Mutating a minibinder against a DUF2185 domain-containing protein

The surface that the binder covered was a patch of strands with aromatic and aliphatic side chains, bordered by an acidic loop, a proline-rich loop and short helices. The target was a DUF2185 domain-containing protein from the PVC group of bacteria, possibly one domain of a longer chain, and the binder was a helical protein of 75 residues.

Target sequence: MAIAPLKPDLPNPWPFDQPPNCAVFTTVHVMRQGKAITHIFHDEDDHGWQFHYPGAKTTSDLMIVALKEIYFHDPTVIEVADLLPGWKAVRSNVGAPWKREKNEPDSPQSTLSQS

Starting binder: MYLTSREKKEITADALKLLIEIYKKKGDSEEDKEILKIAEKLLEIVENEPKFGGFELGEELFDLINEAMEILRKQ

Predicted structure:
Amino acid sequence: MAIAPLKPDLPNPWPFDQPPNCAVFTTVHVMRQGKAITHIFHDEDDHGWQFHYPGAKTTSDLMIVALKEIYFHDPTVIEVADLLPGWKAVRSNVGAPWKREKNEPDSPQSTLSQS
Amino acid sequence: MYLTSREKKEITADALKLLIEIYKKKGDSEEDKEILKIAEKLLEIVENEPKFGGFELGEELFDLINEAMEILRKQ
Repeated sequence: MAIAPLKPDLPNPWPFDQPPNCAVFTTVHVMRQGKAITHIFHDEDDHGWQFHYPGAKTTSDLMIVALKEIYFHDPTVIEVADLLPGWKAVRSNVGAPWKREKNEPDSPQSTLSQS
Repeated sequence: MYLTSREKKEITADALKLLIEIYKKKGDSEEDKEILKIAEKLLEIVENEPKFGGFELGEELFDLINEAMEILRKQ
């Protein structure tokens, strides 16, 4: 599927709790290599957002982009723009339903934290 | 992979430090001096701000930050 033109109009009203130019984290896999956004985090501490593909292995795989660029790249992220701080949304691929879960990244028994 | 607030700050700060280094070496035009000033201000904010995830940036700064991150990836 091709998205053309790139950078369509933004939704009005903007559905996220951060402005379209808010700095957010994603990965080169998503932005450069055609991988789907499958893990979205809305961080409790700073109310930031992270958009991941779980194949990222190191911090060198990261990109910082404007939140609106995530929308331009994959408009389906707005389906979870109301995700609460401290929660994550996970799906198997684009087009699959999002599953919302409380984010517990620092659990001592968890092995689900991945890079 | 999930990032902590500390990791987000460290990654952003490292990119800004490289950007500052680059623009100090280029630094002759008024535009280059303005970019350097903005990057230095942003670095101070990132290192001192208790909340990182709500900060707005101009579009041109995103491009420059990601270029710096690309350079860091190749090291």

Every structure and every change in binding described here was computed, not measured. Each design was made from the best one so far, called the parent, and compared with it.

1. Mutating binder lysine 8 to arginine left predicted binding about the same. The lysine, in the first helix, lay against target Phe25 and formed salt bridges with Asp43 and Asp46. Arginine kept these and also reached target Gln50, suggesting that either long, positive side chain suited the acidic loop. The parent stayed.

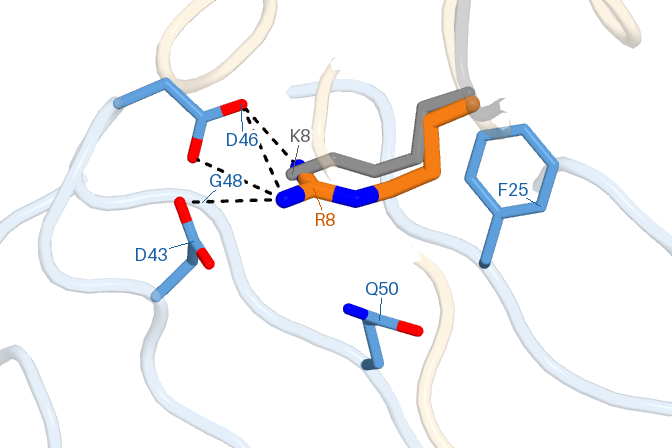
Binder lysine 8 to arginine near target Phe25, Asp43, Asp46 and Gln50, with the old side chain gray, the new one orange and target residues blue. Dashes in these pictures mark polar contacts in a single prediction; the text goes by what most predictions agree on, which may be fewer bonds.

2. Phenylalanine 55 to alanine, methionine 69 to serine and glutamate 70 to glutamine together came out behind in the prediction. Binder Ala55 retained its backbone hydrogen bond to target Ala23, and position 70 hardly met the target in either form. In the third helix, Ser69 lost the methionine's packing against target Leu62 and Ile64. That may have hurt, though so might removing the ring at 55.

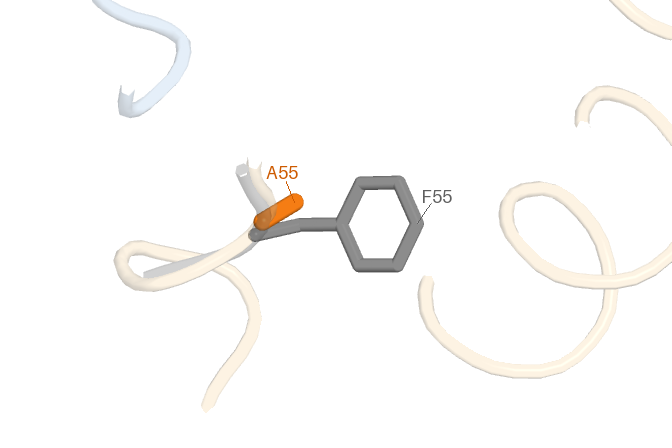
Binder phenylalanine 55 to alanine, with no target residue near enough to be drawn.

3. Lysine 8 to leucine, with glycine 53 to serine, was predicted to destabilize the complex. Leucine touched target Phe25, Gln50 and Leu62 but could form neither salt bridge, and binder Leu3 and Ile11 lost contact with Phe25. Loop position 53 only grazed the target before and after, making the missing charge the likelier cause.

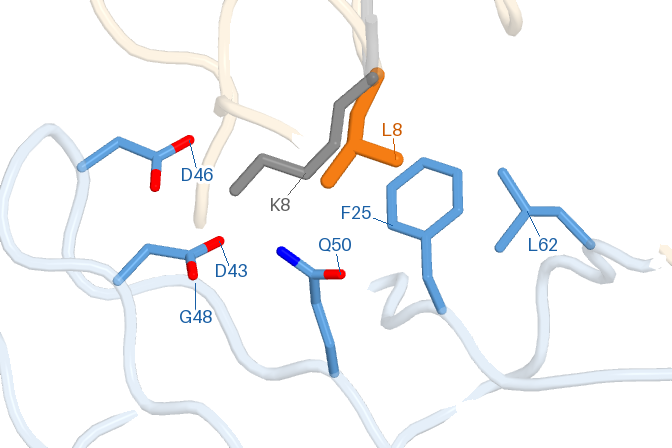
Binder lysine 8 to leucine among target Phe25, Asp43, Asp46, Gln50 and Leu62.

4. A design combining methionine 1 to glutamine, lysine 8 to arginine and phenylalanine 62 to isoleucine fell far behind in the prediction. Gln1 gave up the methionine's backbone hydrogen bond to target His52 and its packing on Ala56, Thr58, Thr59 and Leu62. In the third helix, Ile62 held target Val65 and Ala66 but no longer reached Ala23 or Ile64. Arginine alone had been neutral, so suspicion fell on the other two mutations.

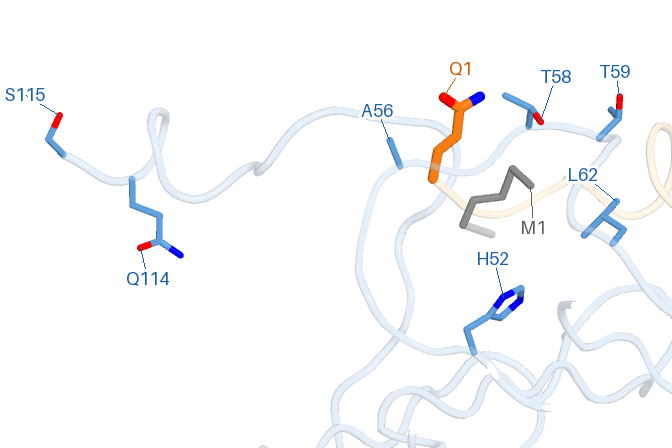
Binder methionine 1 to glutamine, with target His52, Ala56, Thr58, Thr59 and Leu62.

5. On its own, lysine 8 to threonine was predicted to destabilize the complex. Threonine still touched target Phe25, but both salt bridges disappeared, and binder Leu3 and Ile11 again came off that ring. With the arginine and leucine results, this implied that position 8 needed reach and a positive charge.

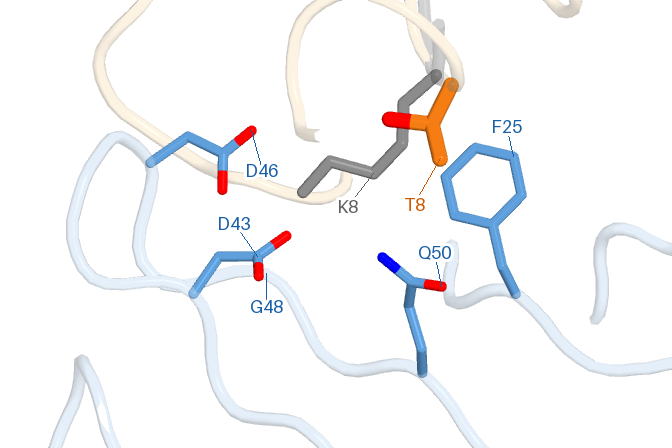
Binder lysine 8 to threonine beside target Phe25, Asp43 and Asp46.

6. Tyrosine 2 to threonine plus glycine 53 to asparagine finished about level in the prediction. The tyrosine, in the N-terminal loop, had rested on target Phe41, Asp43 and Gln50, whereas threonine kept only Phe41. Asn53 made no lasting contact, and binder Ser5 gained a hydrogen bond to target Asp46. The tyrosine ring seemed dispensable in this combination, but the parent was kept.

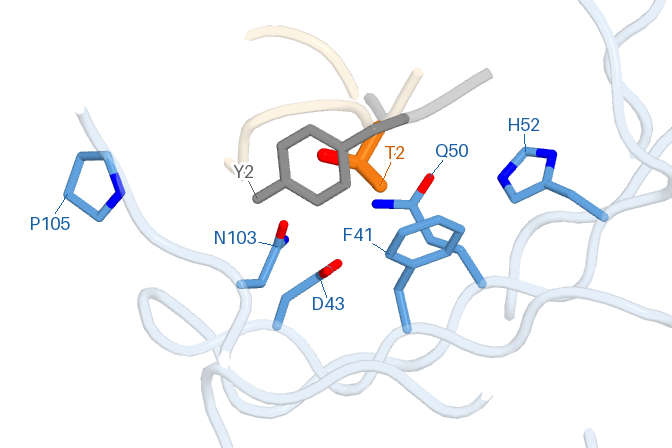
Binder tyrosine 2 to threonine near target Phe41, Asp43 and Gln50.

7. Leucine 57 to alanine was predicted to stabilize the complex. This binder loop residue made a backbone hydrogen bond to target Asn21 with either side chain. After the mutation, binder Phe55 packed against target Ala23 and Ser5 bonded to Asp46. Perhaps removing bulk let the loop settle more closely. This design became the parent.

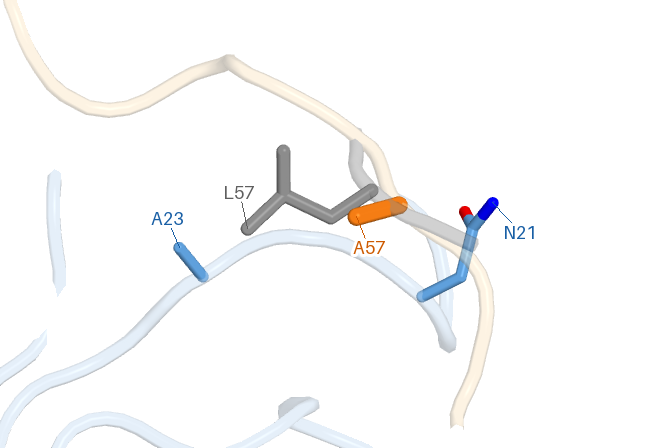
Binder leucine 57 to alanine next to target Asn21 and Ala23.

8. Threonine 12 to isoleucine, phenylalanine 52 to tyrosine and alanine 57 to asparagine made no clear difference in the prediction. In the first helix, Ile12 added target Phe25 to its existing contact with Ile64. However, Tyr52 left Phe25, and Asn57 lost the backbone bond to target Asn21. Gains and losses may have cancelled, and none of the three was carried forward.

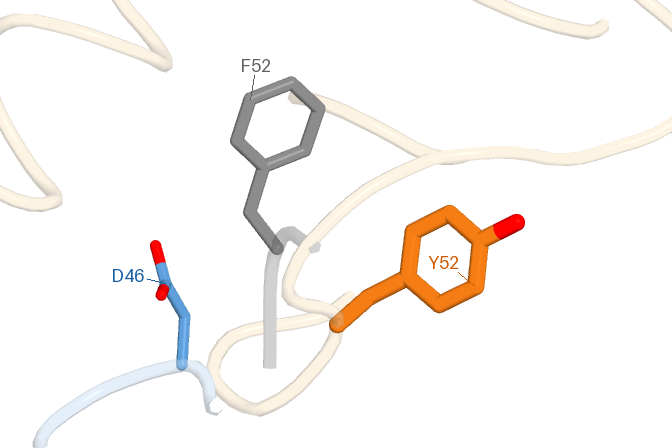
Binder phenylalanine 52 to tyrosine near target Asp46, with the old binder laid onto the new pose.

9. With tyrosine 2 to leucine and phenylalanine 62 to leucine, the binder came out behind in the prediction. Leu2 kept target Phe41 but lost Gln50. Binder Leu62, like the earlier isoleucine, covered target Val65 and Ala66 while missing Ala23 and Ile64. Since design 6 had tolerated a smaller residue at position 2, losing the broad ring at 62 was the more plausible cost.

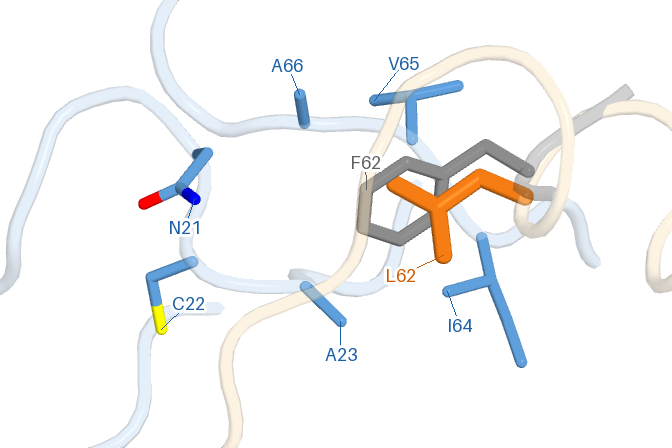
Binder phenylalanine 62 to leucine, with target Ala23, Ile64, Val65 and Ala66.

10. Pairing phenylalanine 62 to methionine with asparagine 66 to valine was predicted to destabilize the complex. Methionine reached target Ala23, Val65 and Ala66, but not Ile64. One helical turn along, binder Asn66 had packed on target Met63 and hydrogen bonded to the Ile64 backbone, which valine's nonpolar side chain could not do. Either loss could have been responsible.

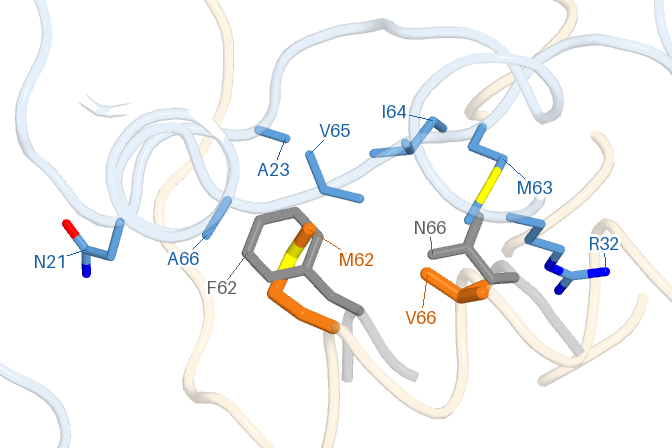
Binder phenylalanine 62 to methionine and asparagine 66 to valine, with target Ala23, Arg32, Met63, Ile64, Val65 and Ala66.

11. Isoleucine 11 to serine, isoleucine 20 to valine and phenylalanine 52 to tyrosine came out ahead in the prediction. Ser11 gave up packing on target Thr59, position 20 stayed off the interface, and Tyr52 lay on target Phe25 as the phenylalanine had. Elsewhere, binder Lys8 gained a salt bridge to target Asp45, and binder Ile65 met target Ile64. The mutated residues' own contacts did not explain the gain. All three passed into the new parent.

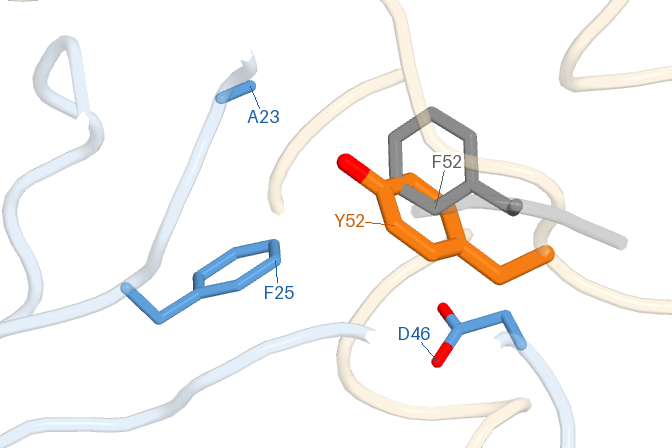
Binder phenylalanine 52 to tyrosine near target Ala23, Phe25 and Asp46.

12. Threonine 4 to tryptophan, glutamate 56 to arginine and phenylalanine 62 to methionine were predicted to destabilize the complex greatly. Trp4 found target Ser107 and Pro108, but Arg56 lost target Cys22, and Met62 lost Asn21 and Ile64. The backbone bond between binder Ala57 and target Asn21 also vanished. A looser hold around that target loop may have outweighed the tryptophan's new contacts.

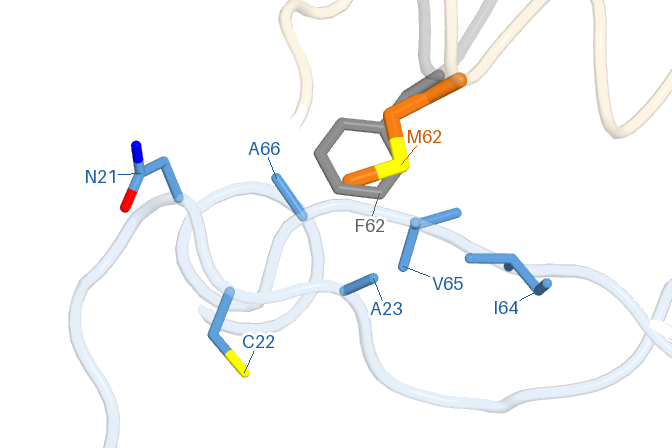
Binder phenylalanine 62 to methionine, with target Asn21, Ala23, Ile64, Val65 and Ala66.

13. The single mutation phenylalanine 55 to leucine put the design far behind in the prediction. Leucine preserved both the backbone bond and the packing with target Ala23, so its direct contacts did not account for the drop. Binder Glu56 lost target Cys22, Met69 lost target Met63, and Lys8 lost target Asp45. The ring may have been bracing the binder's loop and the structure around it.

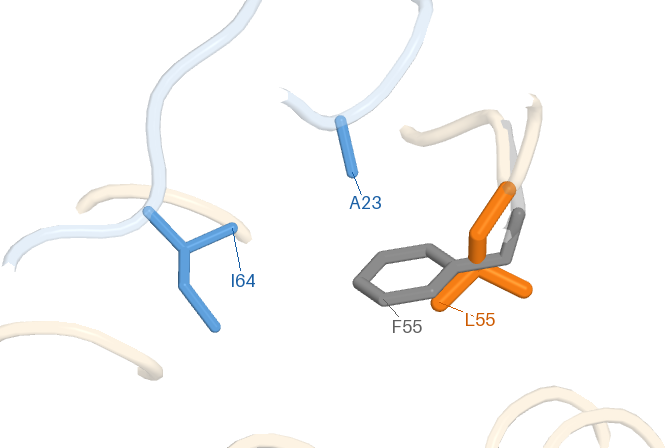
Binder phenylalanine 55 to leucine beside target Ala23 and Ile64.

14. Methionine 1 to asparagine, isoleucine 65 to tyrosine and asparagine 66 to alanine also came out far behind in the prediction. In the parent, Met1 bonded to target His52, Ile65 packed on target Ile64, and Asn66 bonded to the backbone of that same residue. The new complex could not be placed reliably, so its contacts were unknown and no single mutation could be blamed.

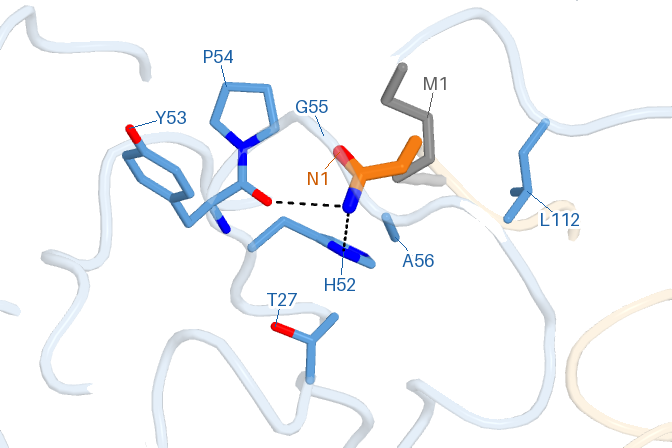
Binder methionine 1 to asparagine, with target His52, Tyr53, Pro54 and Ala56.

15. Glutamate 56 to valine together with asparagine 66 to serine was predicted to stabilize the complex. Val56 kept target Asn21 and Cys22 while releasing Pro19. Ser66 traded the contacts with target Met63 and Ile64 for a hydrogen bond to Arg32. A compact, uncharged residue may have suited the loop, and serine kept a polar group at 66, but their contributions could not be separated. Both were carried forward.

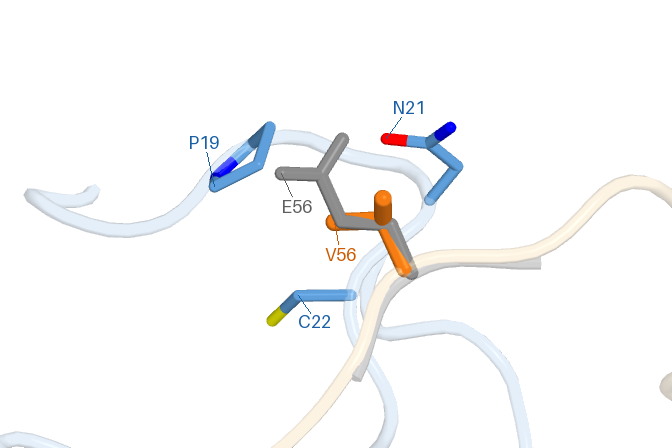
Binder glutamate 56 to valine near target Pro19, Asn21 and Cys22.

16. Methionine 1 to tyrosine with serine 11 to aspartate produced a large predicted destabilization. Tyr1 packed on target His39, Phe41, His52 and Pro54, but exchanged the backbone bond to His52 for a hydrogen bond to His39. Asp11 pressed against target Leu62, where serine had only brushed the surface. Placing a charge against a hydrophobic side chain could have been costly, as could the lost backbone bond.

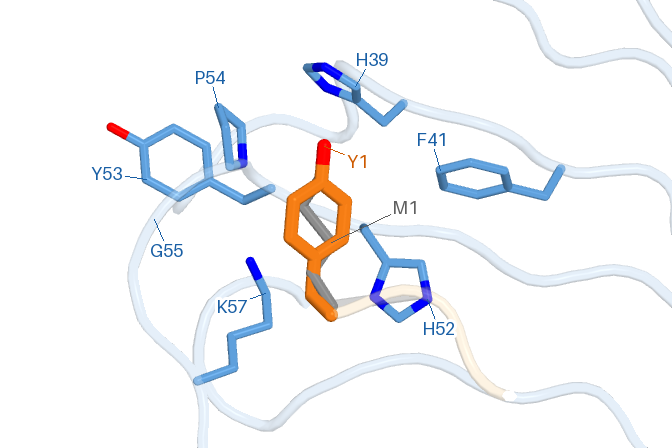
Binder methionine 1 to tyrosine among target His39, Phe41, His52 and Pro54.

17. Leucine 3 to histidine, alanine 57 to valine and glutamate 59 to serine left the binder far behind in the prediction. His3 kept its backbone bond to target Gln50 but stopped packing on Phe25 and Gln50. Val57 lost the backbone bond to target Asn21, and Ser59 lost the salt bridge to target Lys68. Three different interactions failed together, so their shares were unclear.

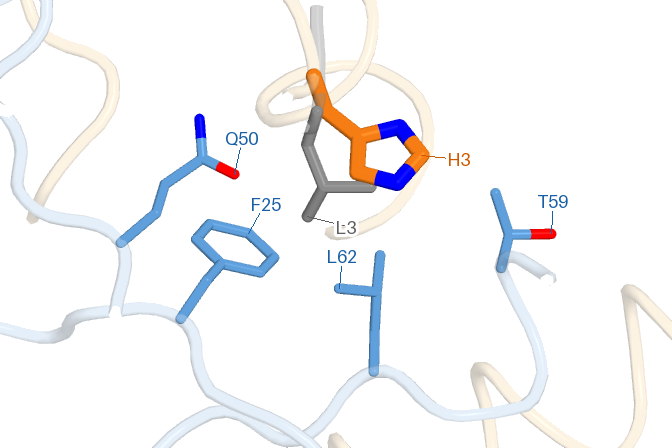
Binder leucine 3 to histidine, with target Phe25, Gln50, Thr59 and Leu62.

18. Phenylalanine 55 to histidine plus arginine 73 to tyrosine was predicted to destabilize the complex severely. The binder shifted on the target. His55 left target Ala23 for Asp46, and binder Val56 and Ala57 came away from target Asn21. Arg73, in the third helix, had bonded to the backbone of target Ser60 and Leu62, whereas tyrosine met Met63 and Ile64. Design 13 made position 55 a suspect, though the arginine may also have mattered.

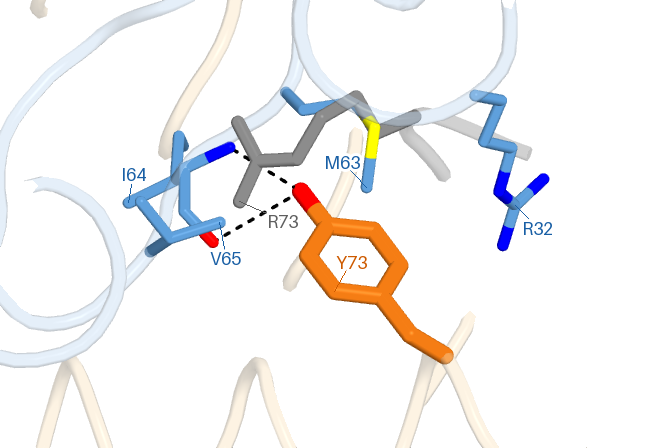
Binder arginine 73 to tyrosine near target Arg32, Met63, Ile64 and Val65, with the old binder laid onto the new pose.

Design 15 was the best overall, far ahead of the start in the prediction and with a confidently modelled interface. It carried isoleucine 11 to serine, isoleucine 20 to valine, phenylalanine 52 to tyrosine, glutamate 56 to valine, leucine 57 to alanine and asparagine 66 to serine.

Final binder: MYLTSREKKESTADALKLLVEIYKKKGDSEEDKEILKIAEKLLEIVENEPKYGGFVAGEELFDLISEAMEILRKQ

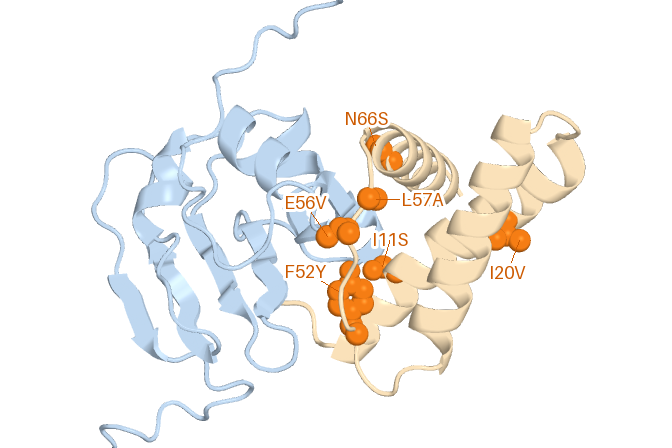
The whole final complex, with the target pale blue, the binder pale orange and side chains that differ from the start as orange spheres.

For this target, the predictions favored a long, positive side chain at binder position 8 facing target Asp43 and Asp46, phenylalanine at 55, and a small alanine at 57, the last two making backbone bonds to target Ala23 and Asn21. Single mutations supported each of these preferences.

Combined mutations gave weaker evidence for keeping binder Met1 by target His52, Leu3 on Phe25, a broad ring at 62 over Ala23, Val65 and Ala66, and Met69 on Leu62 and Ile64. The same held for binder Glu59 paired with target Lys68, Arg73 bonded to the target backbone, valine at 56 and a small polar residue at 66. Positions 2 and 52 allowed some variation. The predictions argued against neutral residues at 8, replacing either Phe55 or Phe62 and, more tentatively, putting a charge at 11 against target Leu62.